The surface this binder covered was a helical face of KhpA, an RNA-binding protein from the Microgenomates group. Leucines, isoleucines and a tyrosine lay there among polar and charged side chains, several of them lysines. All structures and binding effects described here were computed, not measured, and may be mistaken.

The target sequence: MLNLTKYLVSNLVDHPESVLVTENIDESNTHLISITVDPVDMGKVIGKGGKIINAIRELVKVKAIKQGLRVRVMLTDQNQTDSSFPSAPPATLPENE

The starting binder, a 63-residue miniprotein: SSELIKEIERFADEIKKKYGDEAEPAVEIIKMVVKNPGVPVEQLKELLEVVKDLKDFLDKKKG

A model of the two together, with the target as the first chain:
Amino acid sequence: MLNLTKYLVSNLVDHPESVLVTENIDESNTHLISITVDPVDMGKVIGKGGKIINAIRELVKVKAIKQGLRVRVMLTDQNQTDSSFPSAPPATLPENE
Amino acid sequence: SSELIKEIERFADEIKKKYGDEAEPAVEIIKMVVKNPGVPVEQLKELLEVVKDLKDFLDKKKG
Repeated sequence: MLNLTKYLVSNLVDHPESVLVTENIDESNTHLISITVDPVDMGKVIGKGGKIINAIRELVKVKAIKQGLRVRVMLTDQNQTDSSFPSAPPATLPENE
Repeated sequence: SSELIKEIERFADEIKKKYGDEAEPAVEIIKMVVKNPGVPVEQLKELLEVVKDLKDFLDKKKG
């Protein structure tokens, strides 16, 4: 999933060198794919009405389902890597115990 | 490499024709990515597999 996501995003942006894609597994065994891009490229990744980011989510989801995995995709910019993009973050500390 | 691009575009066009607006954003990304010059063959092969999997996923969901 990382290679596919990075490939798609890197081809959409002006600054592919700033593209960072990470994968973490939460307590629910859901693979969290975090996409970080340069702030100037956010609009290109989101697209009109969010249609580009939604399409990225659909393509990544299709690959995850074939692998038997649950996935969630988040998009952040380079300046807001600490901020949650959804209104509420998912479950907290996975490695607590 | 041009053969892979043609096959990817054929699958994307079939998906758009069959599923219309539901598939259009995904088809747009696929076509945009393959139009970039210098795309490695390995990435084209991976994209072709994803496009085939997207079609299968939509067929099961709509079938």

The binder met the target through its second and third helices and the loop between them. Each mutant was built on the incumbent, the best design up to that point, and compared with it. Mutations always refer to the binder.

I29F/E46K/D53F replaced an isoleucine lying against target I52 and A55, and two acids paired with target K63 and K66. The mutant was predicted to be strongly affinity-lowering. It could not be placed reliably on the target. Losing both salt bridges and crowding position 29 were plausible causes, but could not be separated.

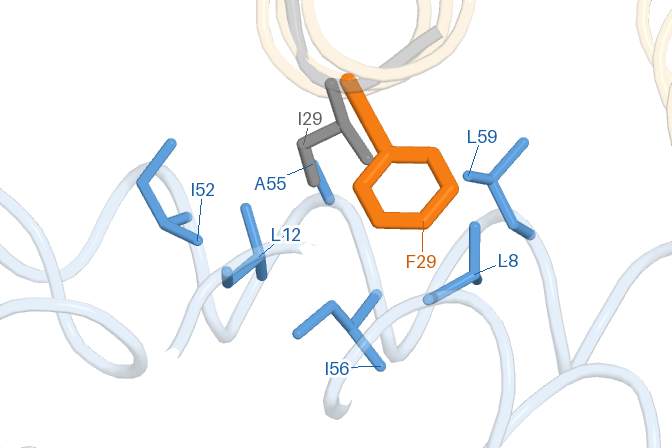
I29F overlaid on the starting pose by target L12, I52, A55 and L59, with the old side chain gray, the new one orange and target residues blue. Dashes in these pictures mark polar contacts in a single prediction; the text follows the consensus of the predictions, so the two can differ.

A26P/G38N changed an alanine touching target L59 and a loop glycine with no lasting contact. With both in place, the binder appeared in the model to outbind the incumbent, and succeeded it. P26 reached target A55 as well as L59, and binder I30 joined it on L59, although P25 left target K51. The compact proline ring may have filled this nonpolar patch better, but N38, still out of contact, could also have contributed.

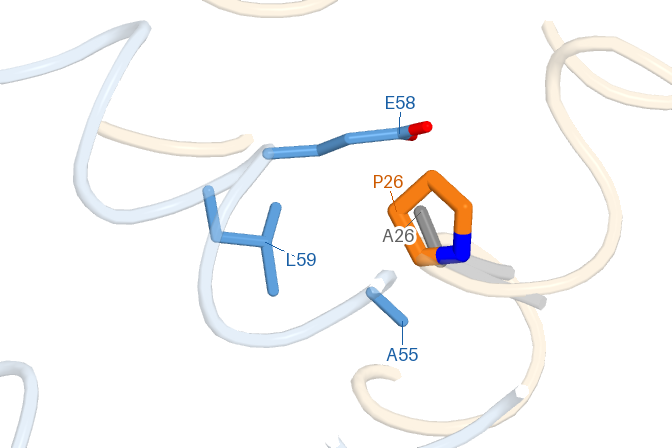
A26P beside target A55, E58 and L59.

V39F/L54Y enlarged a loop valine resting on target Y7 and a leucine grazing target L59 and V62. The pair was computed to be binding-neutral and was not kept. F39 stayed on Y7 and Y54 settled against L59, but binder V33 and L47 lost their hold on Y7, so the rings may simply have traded one contact for another.

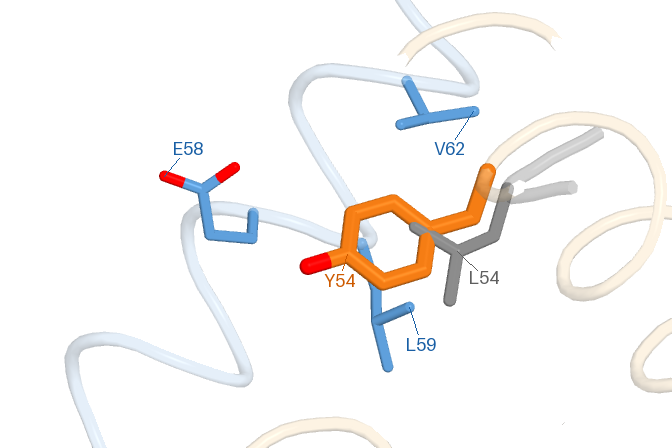
L54Y beside target E58, L59 and V62.

M32E/L54D put acids in place of a methionine on target L12 and that same leucine. This mutant was predicted to lower affinity. E32 only skimmed target N11 and L12, while D54 sat against target L59 and V62, close to E58. Charge repulsion and the cost of stripping water from acids on a greasy surface were likely penalties.

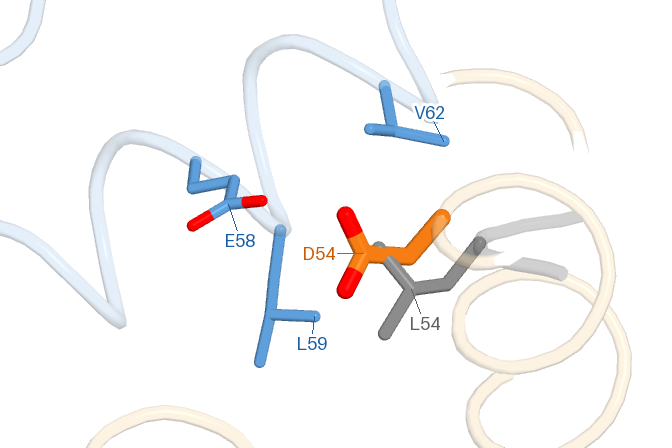
L54D beside target E58, L59 and V62.

E46M/L47H replaced a leucine on target Y7 and a glutamate that paired with target K63, touched L4 and hydrogen-bonded to its backbone. The modelled binder underperformed the incumbent. M46 lay against target N3, L4 and Y7, and H47 kept Y7. Nonpolar contact perhaps failed to repay the lost polar bonds, though the histidine may have cost something too.

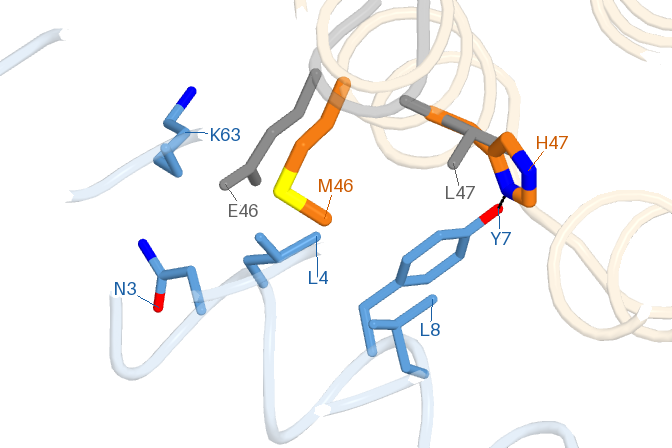
E46M and L47H near target N3, L4, Y7 and K63.

P25Q/P26T/D53W removed prolines brushing target K51 and A55 and resting on A55 and L59, respectively, along with the aspartate paired with target K66. The result was a predicted loss for binding. No dependable pose emerged, leaving it unclear whether the more flexible helix start or the missing charge mattered more.

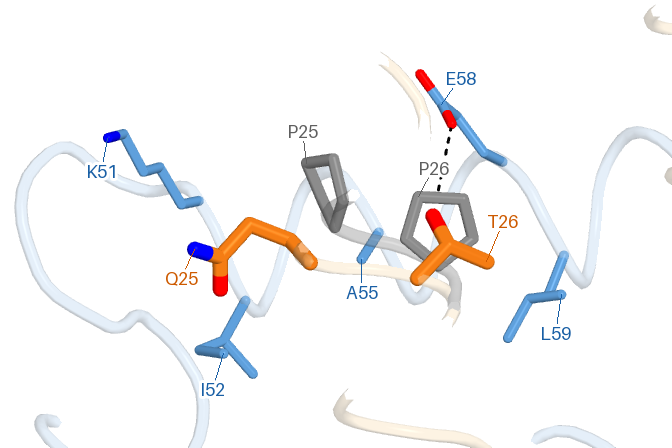
P25Q and P26T near target K51, A55 and L59.

L44Q/D53W/L54R altered that aspartate again, plus leucines in marginal contact with target Y7 and with target L59 and V62. The calculation classed the mutant as affinity-lowering. Q44 remained marginal, W53 leaned on target K63 and K66, R54 paired with target E58, and binder D56 took up K66. New salt bridges were evidently not enough, possibly because exposed ion pairs gain little over their interactions with water.

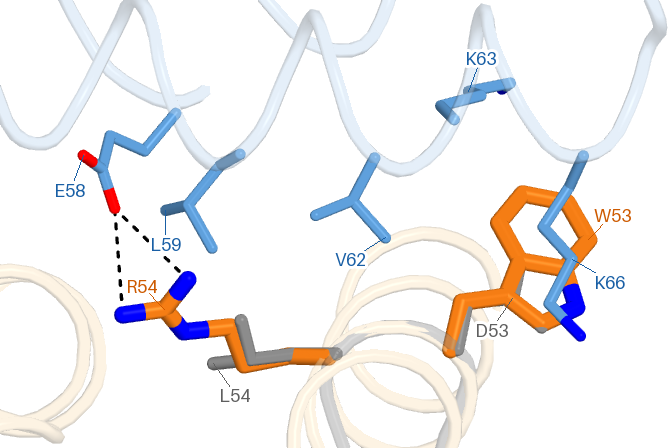
D53W and L54R near target E58, V62, K63 and K66.

M32V/V33Y/Q43Y changed the methionine on target L12, a valine against target Y7, L8 and N11, and a glutamine on Y7. With these in place, the binder was expected to fall short of the incumbent. Its position on the target was uncertain. Two added rings may have overcrowded the space around Y7.

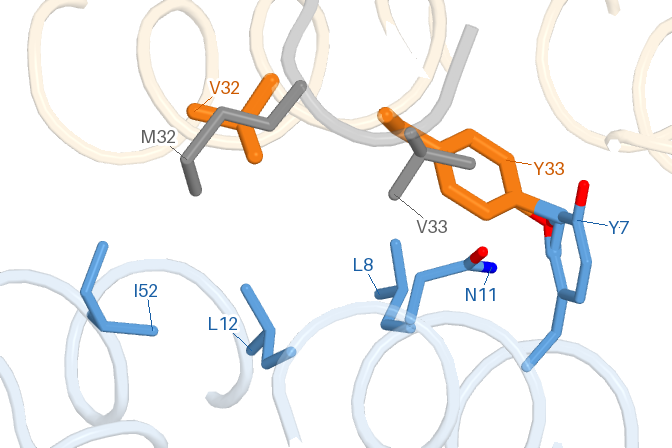
M32V and V33Y near target Y7, L8, N11 and L12.

E22L/E46D changed a glutamate without steady contacts and shortened the one engaging target L4 and K63. This was a computed loss for binding. L22 found no partner, and D46 kept the K63 salt bridge but lost L4, including the backbone hydrogen bond. As with methionine, the loss of that bond offered an explanation, although exposing a leucine might also have hurt.

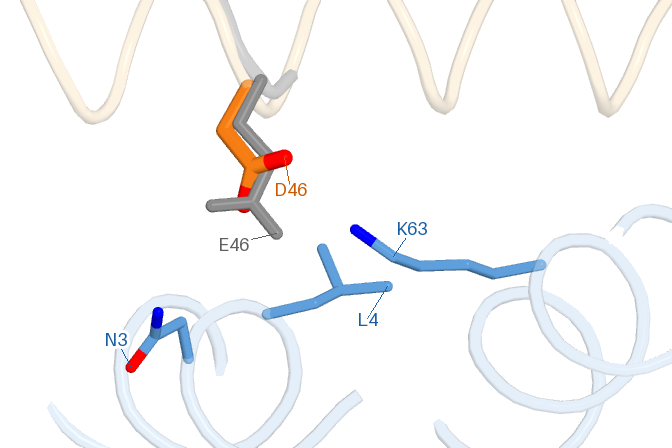
E46D beside target N3, L4 and K63.

V33A/Q43M/F57Y changed the valine by target Y7, L8 and N11, the glutamine on Y7, and a phenylalanine on target V62 and I65. The mutant was predicted to enhance affinity and became the incumbent. A33 touched Y7 and hydrogen-bonded to it through its own backbone, M43 spread across target N3, L4 and Y7, and Y57 added target E58. A smaller residue at 33 may have let the backbone approach, but any of the three could have driven the gain.

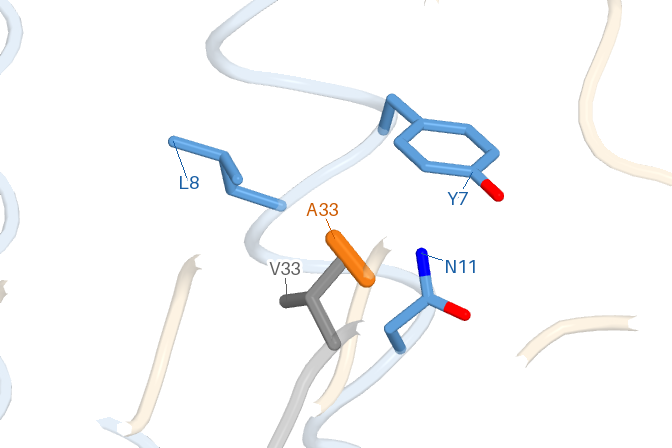
V33A beside target Y7, L8 and N11.

A12L/K18R/E42G involved only residues without persistent target contacts. In the prediction, the binder matched the incumbent, which stayed. The replacements made no steady contacts either, consistent with their having little effect.

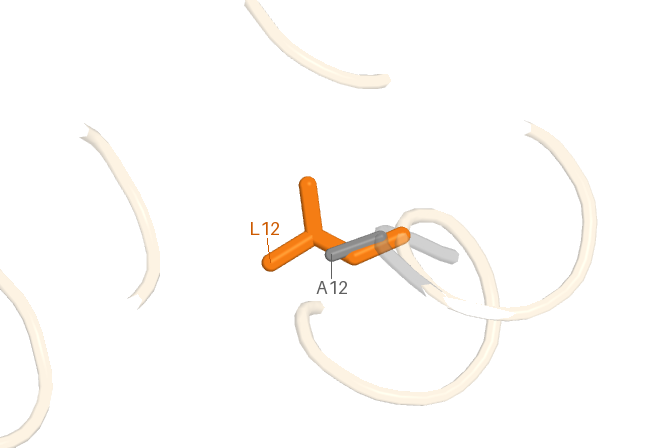
A12L, with no target residue near enough to be drawn.

A33R/N36Y replaced the alanine on target Y7 and a loop asparagine hydrogen-bonded to target N11. The pair was a modelled loss for binding. R33 hydrogen-bonded to Y7 and N11 and touched target L8, but the backbone bond disappeared, and Y36 merely rested on N11. The long, flexible arginine was probably a poor exchange for the original bonds.

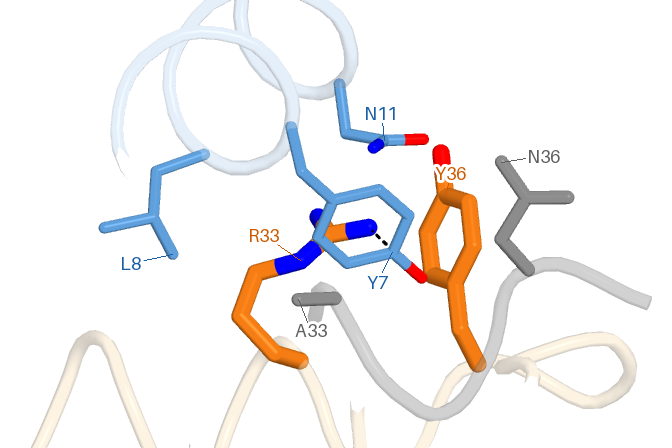
A33R and N36Y near target Y7, L8 and N11.

I30V/P40H/L47Q changed an isoleucine on target L59, a proline grazing target Y7, and a leucine at the fringe of target L4, Y7 and L8. The mutant was predicted to be affinity-lowering. V30 and Q47 kept similar contacts, while H40 had none. These small differences did not explain the result, which may have reflected poorer packing within the binder.

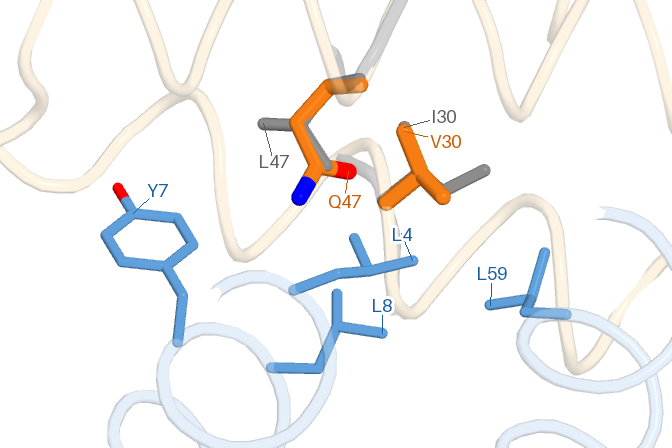
I30V and L47Q near target L4, Y7, L8 and L59.

A33R/V39L enlarged the alanine and the loop valine that both touched target Y7. The modelled binder underperformed the incumbent by a wide margin. Both replacements still touched Y7, and R33 reached target N11, but the backbone bond was gone. Binder N36 also lost its bond to N11, and M43 left target L4, suggesting that added bulk had pried this region apart.

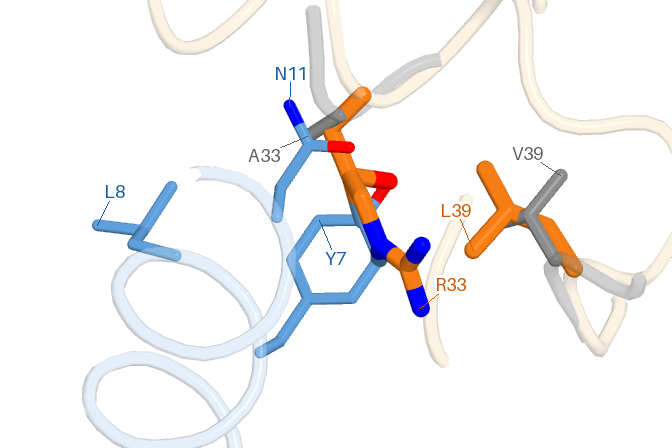
A33R and V39L near target Y7, L8 and N11.

E28F/V50L replaced a glutamate with no steady partner and a valine against target L4 and L59. This was a predicted gain for binding, and both mutations were carried forward. F28 covered target I52, and L50 extended to target K63. Binder I29 gained target L12, and binder E49 and D53 paired with K63, though a few contacts elsewhere lapsed. Burying more nonpolar surface, at either site or both, was the likely benefit.

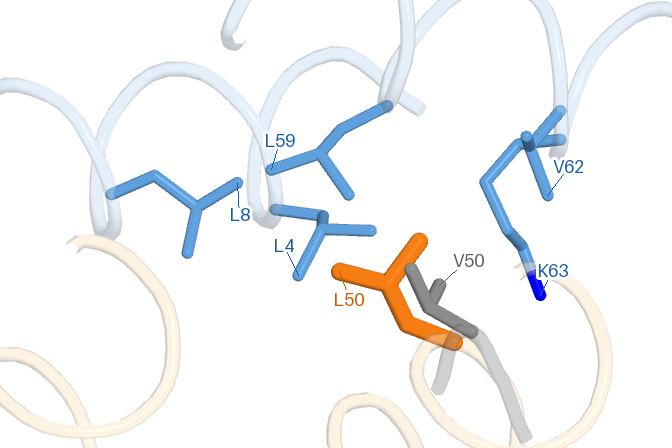
V50L among target L4, L8, L59, V62 and K63.

K18R/M32R/K55F changed two noncontacting lysines and the methionine, which by then only brushed target N11 and L12. The calculation rated the mutant affinity-preserving, and it was set aside. R32 lay against N11 and hydrogen-bonded to its backbone, while R18 and F55 stayed clear of the target. A bond at this exposed edge was presumably worth little.

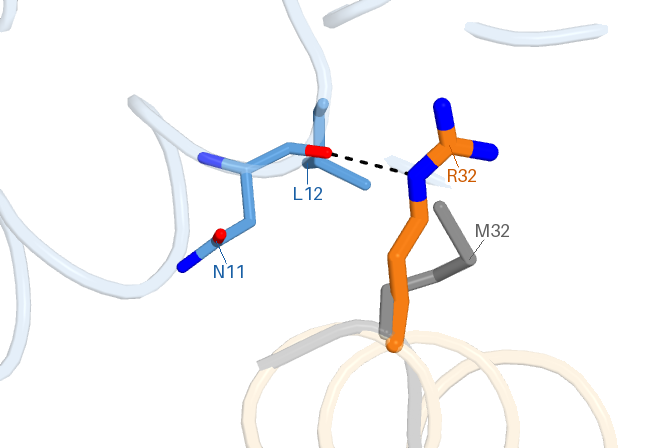
M32R beside target N11 and L12.

P25A/K60A replaced a proline that was back against target K51 and a lysine without stable contacts. The binder was expected to match the incumbent, and did not displace it. A25 kept K51 and A60 remained out of contact, so the ring at 25 seemed dispensable.

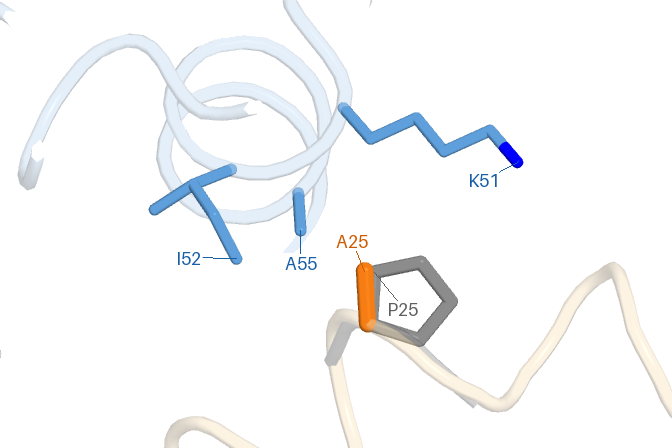
P25A beside target K51, I52 and A55.

I8T/D56E/K60A changed three residues that had no lasting hold on the target. The set was a computed gain for binding and was adopted. E56 formed a salt bridge with target K66, while T8 and A60 touched nothing steadily. Binder I30 regained target L59 and L50 reached target L8, although E49 released target K63. Glutamate's extra reach was a plausible cause, especially since K60A had been part of a neutral mutant, but it was never tested alone.

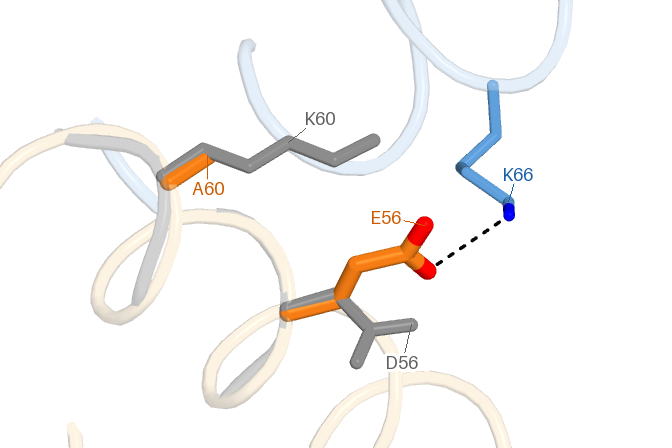
D56E and K60A near target K66.

That mutant was the best design overall, with a confidently modelled interface and predicted binding far better than the start. It carried I8T/A26P/E28F/V33A/G38N/Q43M/V50L/D56E/F57Y/K60A.

The final sequence: SSELIKETERFADEIKKKYGDEAEPPVFIIKMAVKNPNVPVEMLKELLELVKDLKEYLDAKKG

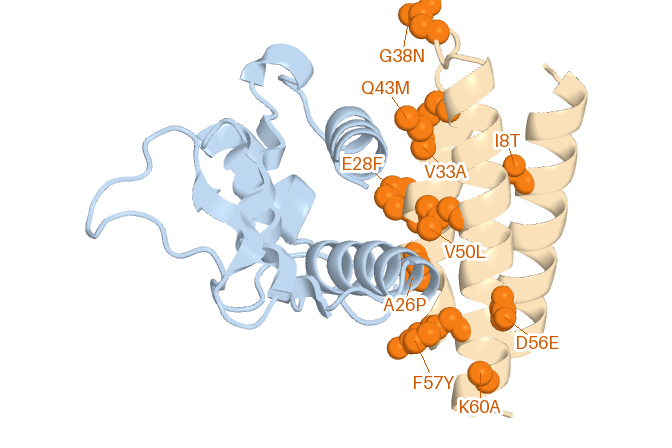
The final complex, with the target pale blue, the binder pale orange and side chains differing from the start as orange spheres.

The predictions favored a nonpolar center, with binder P26, I29, I30, L50 and L54 gathered around target L59 and spreading onto L4, L8, L12, A55 and I56. Aromatic rings suited the flanks, at binder 28 over target I52 and at 57 over target V62 and I65. Around target Y7 they favored a close fit: alanine at 33, valine at 39, methionine at 43, and asparagine at 36 to bond with target N11. Acids at binder 53 and 56 complemented target K63 and K66. Glutamate also fared best at 46, though it was not among the final design's main contacts.

Because mutations came in groups, the warnings were inferences too. The predictions disfavored mutants with a bulky residue at 33, an aromatic replacing the acid at 53, or either charge at 54. They favored covering the target's nonpolar patch closely and keeping charged partners at its rim.